# Tuning a minibinder against fluoroacetyl-CoA thioesterase

Our target is fluoroacetyl-CoA thioesterase from Alphaproteobacteria: MRAIPPGAKGSFALVVAPEHLASRFKDAILPPVLATPIMVLIMENAALNAIRDYLEPGESALGTVVDVRHLAATPVGQRVTAEAEVTHVEGRRIVFAVTARDEVEEIGRGTHERTVIDLRRLTQRLDAKAGRQRRD

Our starting binder is: GETFDEKFMRILRAFNEALRKLLEEEGIDLEEVLDEGNDELFERVLNKLAEALKDHMSEKELEKFKELFEKEFFANGGDPYVAFTLVMMKIYSN

Modelled complex:
């Protein structure tokens, strides 16, 4: 990995669609509004986007902490933007401040941590699991 | 009753604490969990996560979690929170 500066930023946005709604889930009593798991996923994507350009070929970054709050509801049709900023770097461990906003207000915020790893081990594991025949 | 979003957050907090214990107290290295020869280490991690969630999910839901988490974890680069989130959405989807 290249050096990741504190203050590095990334974002990720979507327009809330029916597949993103809390009301599609069992036991949901909410009106057609953005589900919390979707907000969490776009915050993680924003964090990955903040550091993507500093990763070397064959590297990735795994989420290790998600400590966020979902603060406001967002109806179908609104654009939601997550933003992440690197606040601390300790070796391969990266700490982010994350936020999400709809077109009206901040709808979520918190902290997130990711750890940079070498994907080559995972690639070898997936090849073995897929049942590829060995070659001499 | 509890909404899906409230359930998701309650279970996520239990998952986060279980993962913190694995990484900080037991010294588990997630990169080693991805290693081809470490199926036993992954099973230990999965069992600890499932134990932490047993009081938050029905037995049927927990069995689905265990089955789906392995698939999503390895399919998504070994990211435990992406895997957790996708599994929760699949278990509770209509």
């Amino acid at each position: 990995m290249r050096a990741i500066p504190p203050g590095a930023k990334g974002s990720f946005a979507l327009v809330v669609a029916p597949e993103h709604l809390a009301s599609r889930f069992k036991d949901a009593i909410l009106p057609p509004v953005l589900a919390t798991p979707i907000m969490v996923l776009i915050m993680e994507n924003a964090a990955l986007n903040a550091i993507r350009d500093y990763l070397e070929p064959g590297e990735s970054a795994l989420g290790t902490v998600v400590d966020v709050r979902h603060l406001a509801a967002t109806p179908v049709g609104q654009r939601v933007t997550a933003e992440a900023e690197v606040t601390h770097v300790e070796g391969r461990r990266i700490v982010f401040a994350v936020t999400a906003r709809d077109e009206v207000e901040e709808i979520g915020r918190g902290t997130h941590e990711r750890t940079v790893i070498d994907l080559r081990r995972l690639t070898q594991r997936l090849d073995a699991k897929a049942g590829r025949q060995r070659r001499d | 009753g509890e909404t899906f979003d409230e359930k998701f957050m309650r279970i996520l907090r239990a998952f986060n604490e279980a993962l913190r214990k694995l990484l900080e107290e037991e010294g588990i290295d997630l990169e080693e969990v991805l290693d081809e020869g470490n199926d036993e280490l992954f099973e230990r991690v999965l069992n600890k996560l499932a134990e932490a969630l047993k009081d938050h999910m029905s037995e049927k839901e927990l069995e689905k979690f265990k089955e789906l988490f392995e698939k999503e974890f390895f399919a998504n680069g070994g990211d435990p929170y992406v895997a957790f989130t996708l599994v929760m959405m699949k278990i509770y989807s209509n």

Every structure and outcome here is computed, not measured.

## Leucine at 7, isoleucine at 85

We give the binder leucine in place of Lys7 and isoleucine in place of Thr85, and the predicted outcome is better engagement. Position 7 trades a salt bridge with target Asp27 for packing against target Lys26. Ile85 keeps target Pro37 and Leu41 and adds Val40, plausibly suiting this nonpolar patch. Either could be responsible, and both enter the reference, our best design so far.

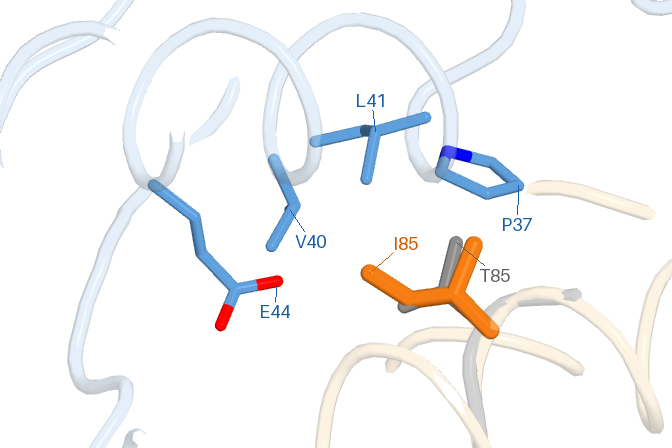
Isoleucine (orange) in place of Thr85 (gray), with target Pro37, Val40 and Leu41 (blue). Only one of the repeated predictions is pictured each time, with dashes for its possible hydrogen bonds; only those that persist from model to model count as bonds in the text.

## Threonine at 36, isoleucine at 75

With threonine in place of Glu36 and isoleucine in place of Ala75, the complex shows essentially unchanged predicted binding. Glu36 only grazes the target, and neither new residue makes lasting contact. The reference stands.

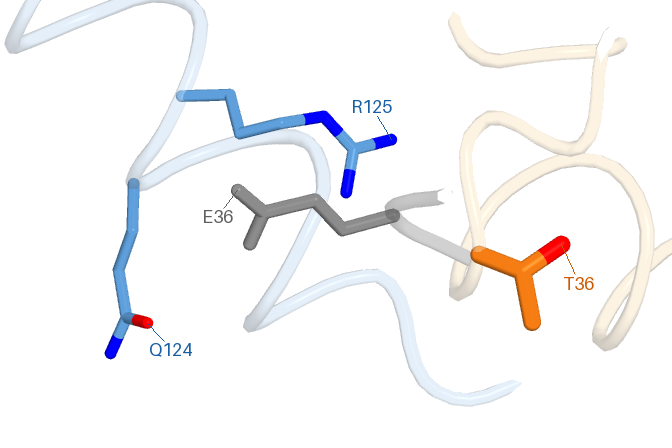
Threonine in place of Glu36, with target Gln124 and Arg125.

## Alanine at 33, proline at 81

Consider alanine in place of Val33 and proline in place of Tyr81: predicted binding worsens. Position 33 has little contact to lose, but Pro81 gives up target Val65 and a hydrogen bond to target Thr64. We keep neither.

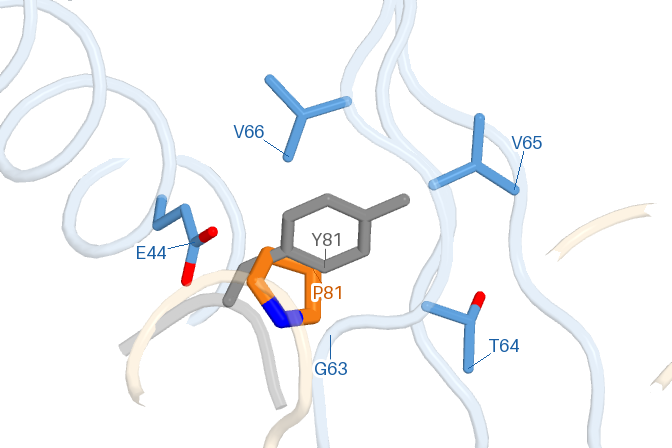
Proline in place of Tyr81, with target Gly63 through Val66.

## Tyrosine at 8, isoleucine at 89

When tyrosine in place of Phe8 and isoleucine in place of Met89 are modelled, the complex is destabilized. Tyr8 preserves the old contacts, whereas Ile89 loses target Pro37 and Ile38, perhaps lacking methionine's reach. Both are dropped.

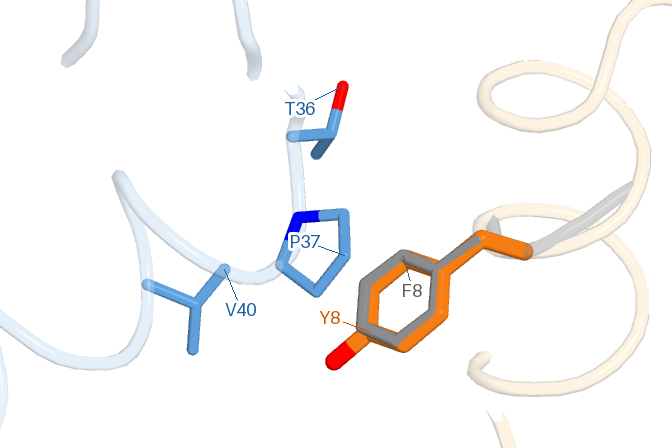
Tyrosine in place of Phe8, with target Thr36 and Pro37.

## Leucine at 72, glutamate at 81

The variant with leucine in place of Glu72 and glutamate in place of Tyr81 is predicted to associate about as readily as the reference, which stays. Position 72 remains outside the interface. Glu81 still lies along target Gly63 through Val66, suggesting that this packing matters more than the lost hydrogen bond.

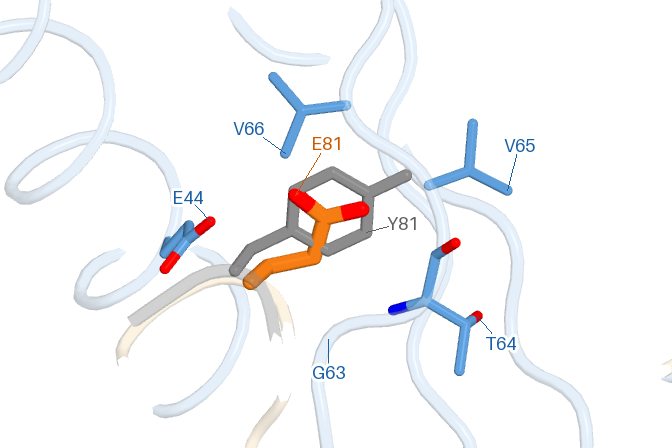
Glutamate in place of Tyr81, with target Glu44 and Thr64.

## Glutamine at 4, tyrosine at 35

What happens with glutamine in place of Phe4 and tyrosine in place of Asp35 is that predicted binding goes down. Gln4 hydrogen-bonds to target Ser23, probably a poor exchange for the ring's contacts with target Phe25, Lys26 and Pro37. Tyr35 adds target Arg121, but neither substitution stays.

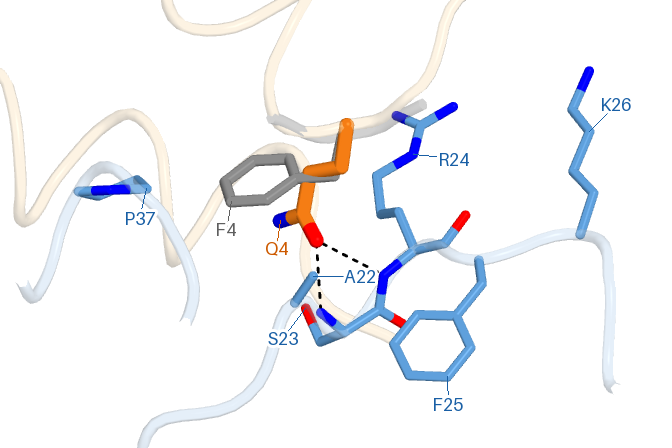
Glutamine in place of Phe4, with target Ser23, Phe25 and Pro37.

## Asparagine at 19, tyrosine at 31

The predicted outcome of asparagine in place of Leu19 and tyrosine in place of Glu31 is weaker engagement. Asn19 lets go of target Thr64. Tyr31 reaches that residue but forfeits a salt bridge to target Arg92 and a hydrogen bond to target Asp118. We discard both.

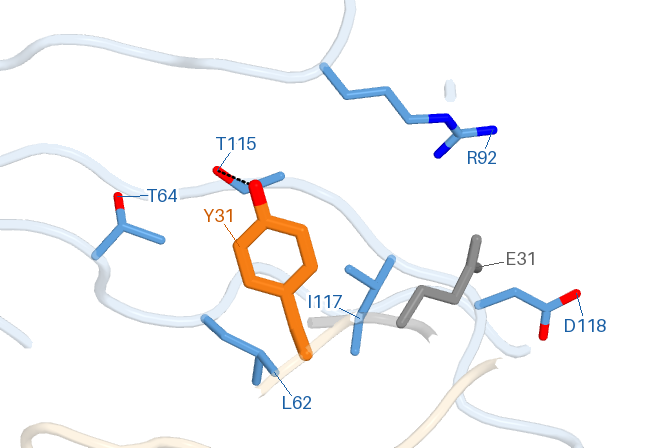
Tyrosine in place of Glu31, with target Arg92, Ile117 and Asp118.

## Tyrosine at 34, tryptophan at 81

With tyrosine in place of Leu34 and tryptophan in place of Tyr81, the complex shows similar predicted binding. Trp81 reproduces the old contacts. Tyr34 gains target Leu62 and Ile117 while binder Leu30 loses the former, possibly an even trade. The reference remains.

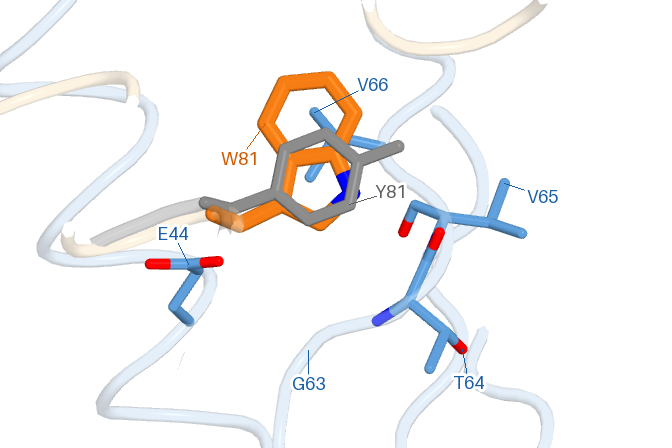
Tryptophan in place of Tyr81, with target Gly63 through Val66.

## Phenylalanine at 12, threonine at 72

Take phenylalanine in place of Leu12 and threonine in place of Glu72: predicted binding holds. The larger Phe12 settles against target Val66, but binder Leu19 leaves target Thr64, and Thr72 stays clear of the target. Neither is adopted.

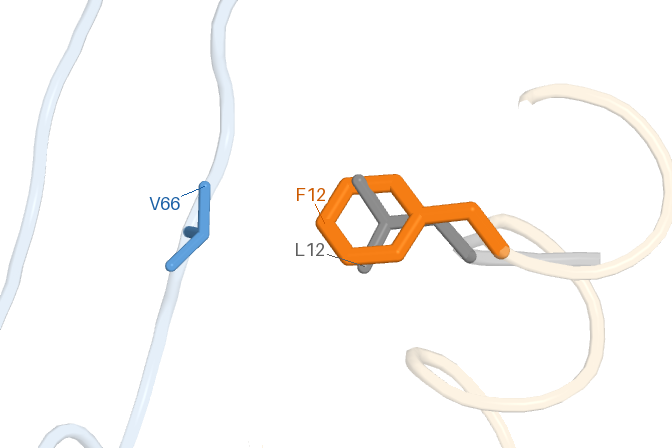
Phenylalanine in place of Leu12, with target Val66.

## Proline at 16, tyrosine at 30

When proline in place of Asn16 and tyrosine in place of Leu30 are modelled, the complex is greatly destabilized. Tyr30 retains target Leu62, but Pro16 loses the hydrogen bond to target Val66. Binder Leu19 and Leu23 also leave target Thr64, suggesting that proline distorts their helix. Both substitutions go.

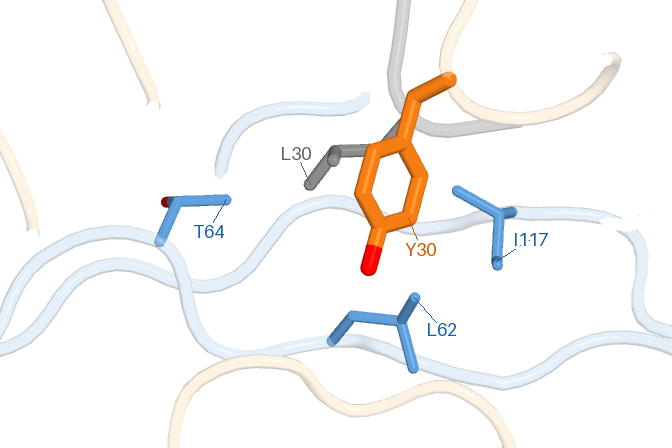
Tyrosine in place of Leu30, with target Leu62, Thr64 and Ile117.

## Glutamine at 16, glutamate at 79

The variant with glutamine in place of Asn16 and glutamate in place of Asp79 is predicted to associate more readily than the reference, and replaces it. Each side chain grows by one carbon. Gln16 keeps its hydrogen bond to target Val66 and adds packing against target Val65. Glu79 preserves its contacts, including a salt bridge to target Arg114. We cannot separate their contributions.

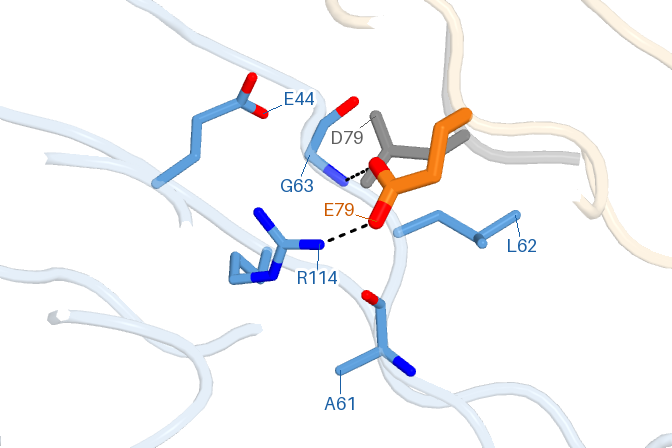
Glutamate in place of Asp79, with target Leu62, Gly63 and Arg114.

## Isoleucine at 4, arginine at 31

What happens with isoleucine in place of Phe4 and arginine in place of Glu31? Predicted binding falls sharply. Ile4 loses target Lys26 and Pro37. Arg31 loses the hydrogen bond to target Asp118, and nearby target arginines may repel it. We keep neither.

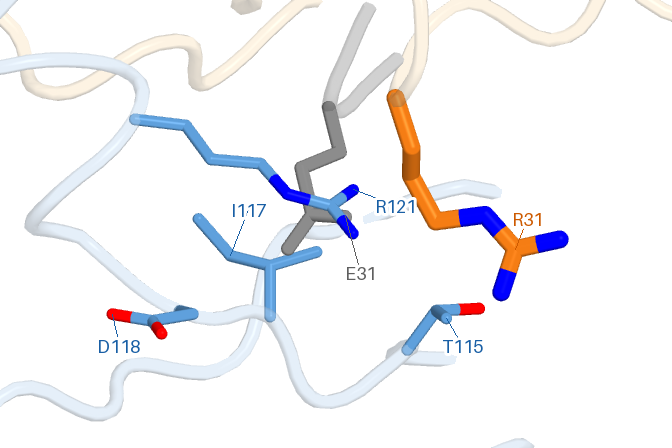
Arginine in place of Glu31, with target Ile117, Asp118 and Arg121.

## Isoleucine at 4, valine at 77

For isoleucine in place of Phe4 and valine in place of Gly77, the predicted outcome is a loss. Val77 reaches target Leu119, but Ile4 holds only target Phe25, again suggesting that the ring matters. The reference stands.

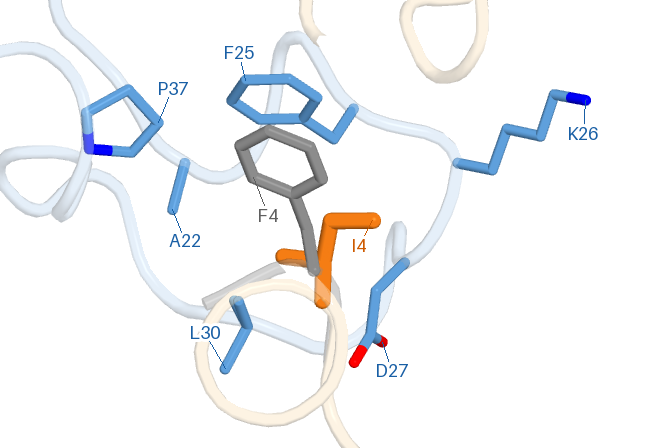
Isoleucine in place of Phe4, with target Phe25, Lys26 and Pro37.

## Glutamate at 16, lysine at 94

With glutamate in place of Gln16 and lysine in place of Asn94, the complex shows much the same predicted binding. Glu16 merely brushes the target. Lys94 sheds side-chain hydrogen bonds, but its packing and backbone bond to target Arg24 may suffice. Neither carries forward.

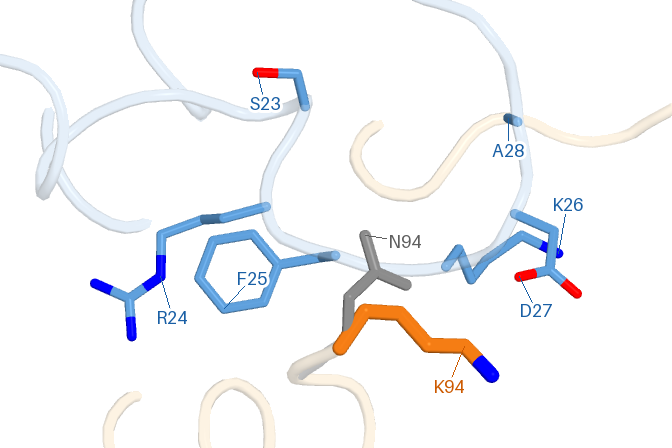
Lysine in place of Asn94, with target Ser23 through Lys26.

## Alanine at 8, serine at 36

Now consider alanine in place of Phe8 and serine in place of Glu36: predicted binding worsens. Little Ala8 cannot reach target Thr36, the likelier cause, since position 36 of the binder hardly participates. Both are dropped.

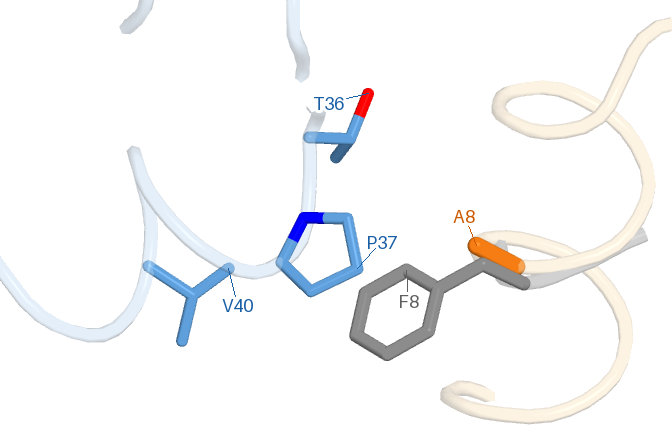
Alanine in place of Phe8, with target Thr36 and Pro37.

## Leucine at 16, arginine at 85

When leucine in place of Gln16 and arginine in place of Ile85 are modelled, the complex is strongly destabilized. Leu16 loses the hydrogen bond to target Val66. Arg85 gains a salt bridge to target Glu44 but abandons target Pro37 and Val40, where charge probably fits poorly. We discard both.

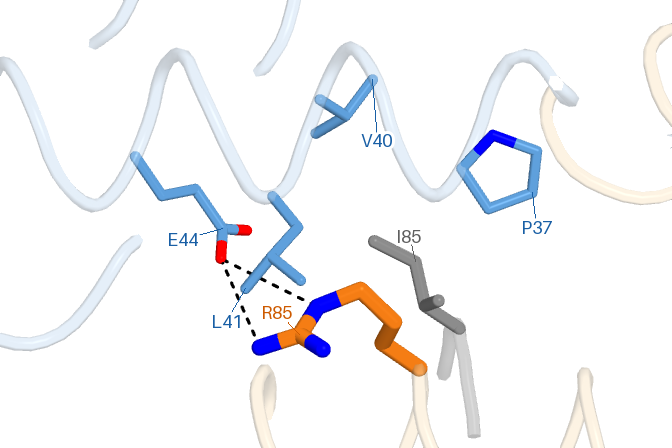
Arginine in place of Ile85, with target Pro37, Val40 and Glu44.

## Glutamate at 5, serine at 16

The variant with glutamate in place of Asp5 and serine in place of Gln16 is expected to associate about as readily as the reference, which we retain. Glu5 preserves both hydrogen bonds to target Thr36. Ser16 scarcely reaches the target, and the contacts don't explain why that costs so little.

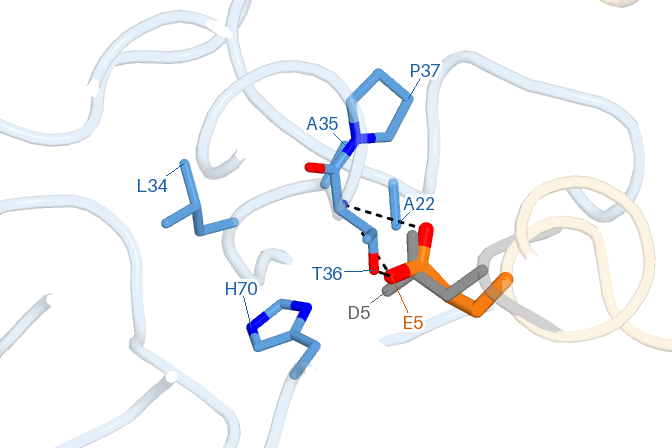
Glutamate in place of Asp5, with target Ala22, Ala35 and Thr36.

## Glycine at 4, methionine at 8

What happens with glycine in place of Phe4 and methionine in place of Phe8 is that predicted binding drops steeply. Gly4 makes no lasting contact and may loosen its helix, while Met8 keeps only target Pro37. Neither stays.

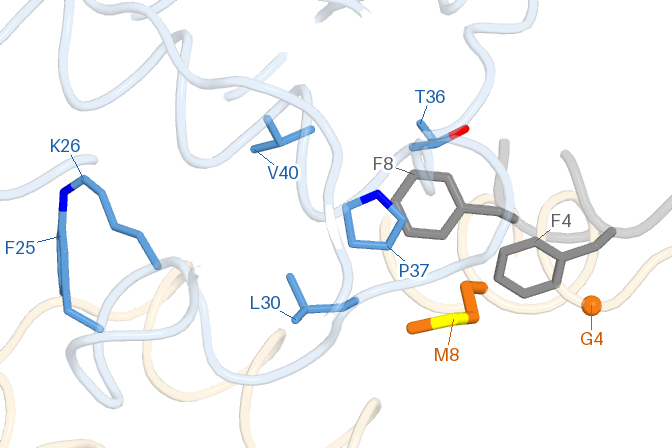
Glycine in place of Phe4 and methionine in place of Phe8, with target Phe25, Thr36 and Pro37.

## What this target wants

The best design carries Leu7, Gln16, Glu79 and Ile85, and is predicted to bind far better than the start: GETFDELFMRILRAFQEALRKLLEEEGIDLEEVLDEGNDELFERVLNKLAEALKDHMSEKELEKFKELFEKEFFANGGEPYVAFILVMMKIYSN

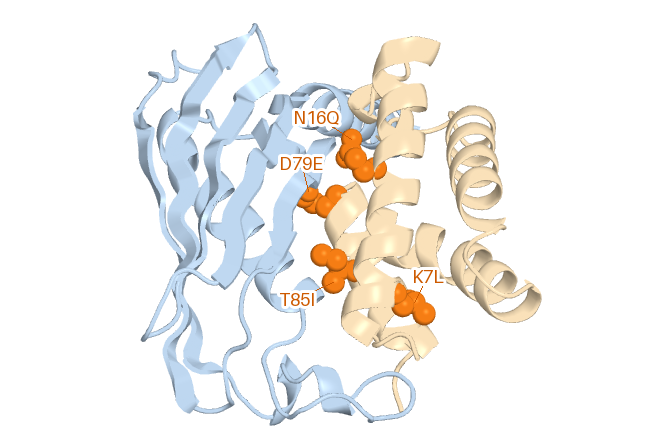
The final complex, with the target pale blue, the binder pale orange and substituted side chains as orange spheres.

Against the target surface around Phe25, Pro37 and Leu41, the predictions favor nonpolar binder residues: aromatic rings at 4 and 8, isoleucine at 85 and a long methionine at 89. Along the target strand from Gly63 to Val66, they favor a sizeable side chain at binder position 81 and accept several polar ones at 16. Acidic binder residues suit position 5 beside target Thr36, 31 beside the backbone of target Asp118, and 79 beside target Arg114.

Because substitutions come in pairs, each preference is an inference. Still, the predictions argue against removing the rings at 4 and 8, shortening 89, placing arginine at 31 or 85, or putting proline at helical positions 16 or 81.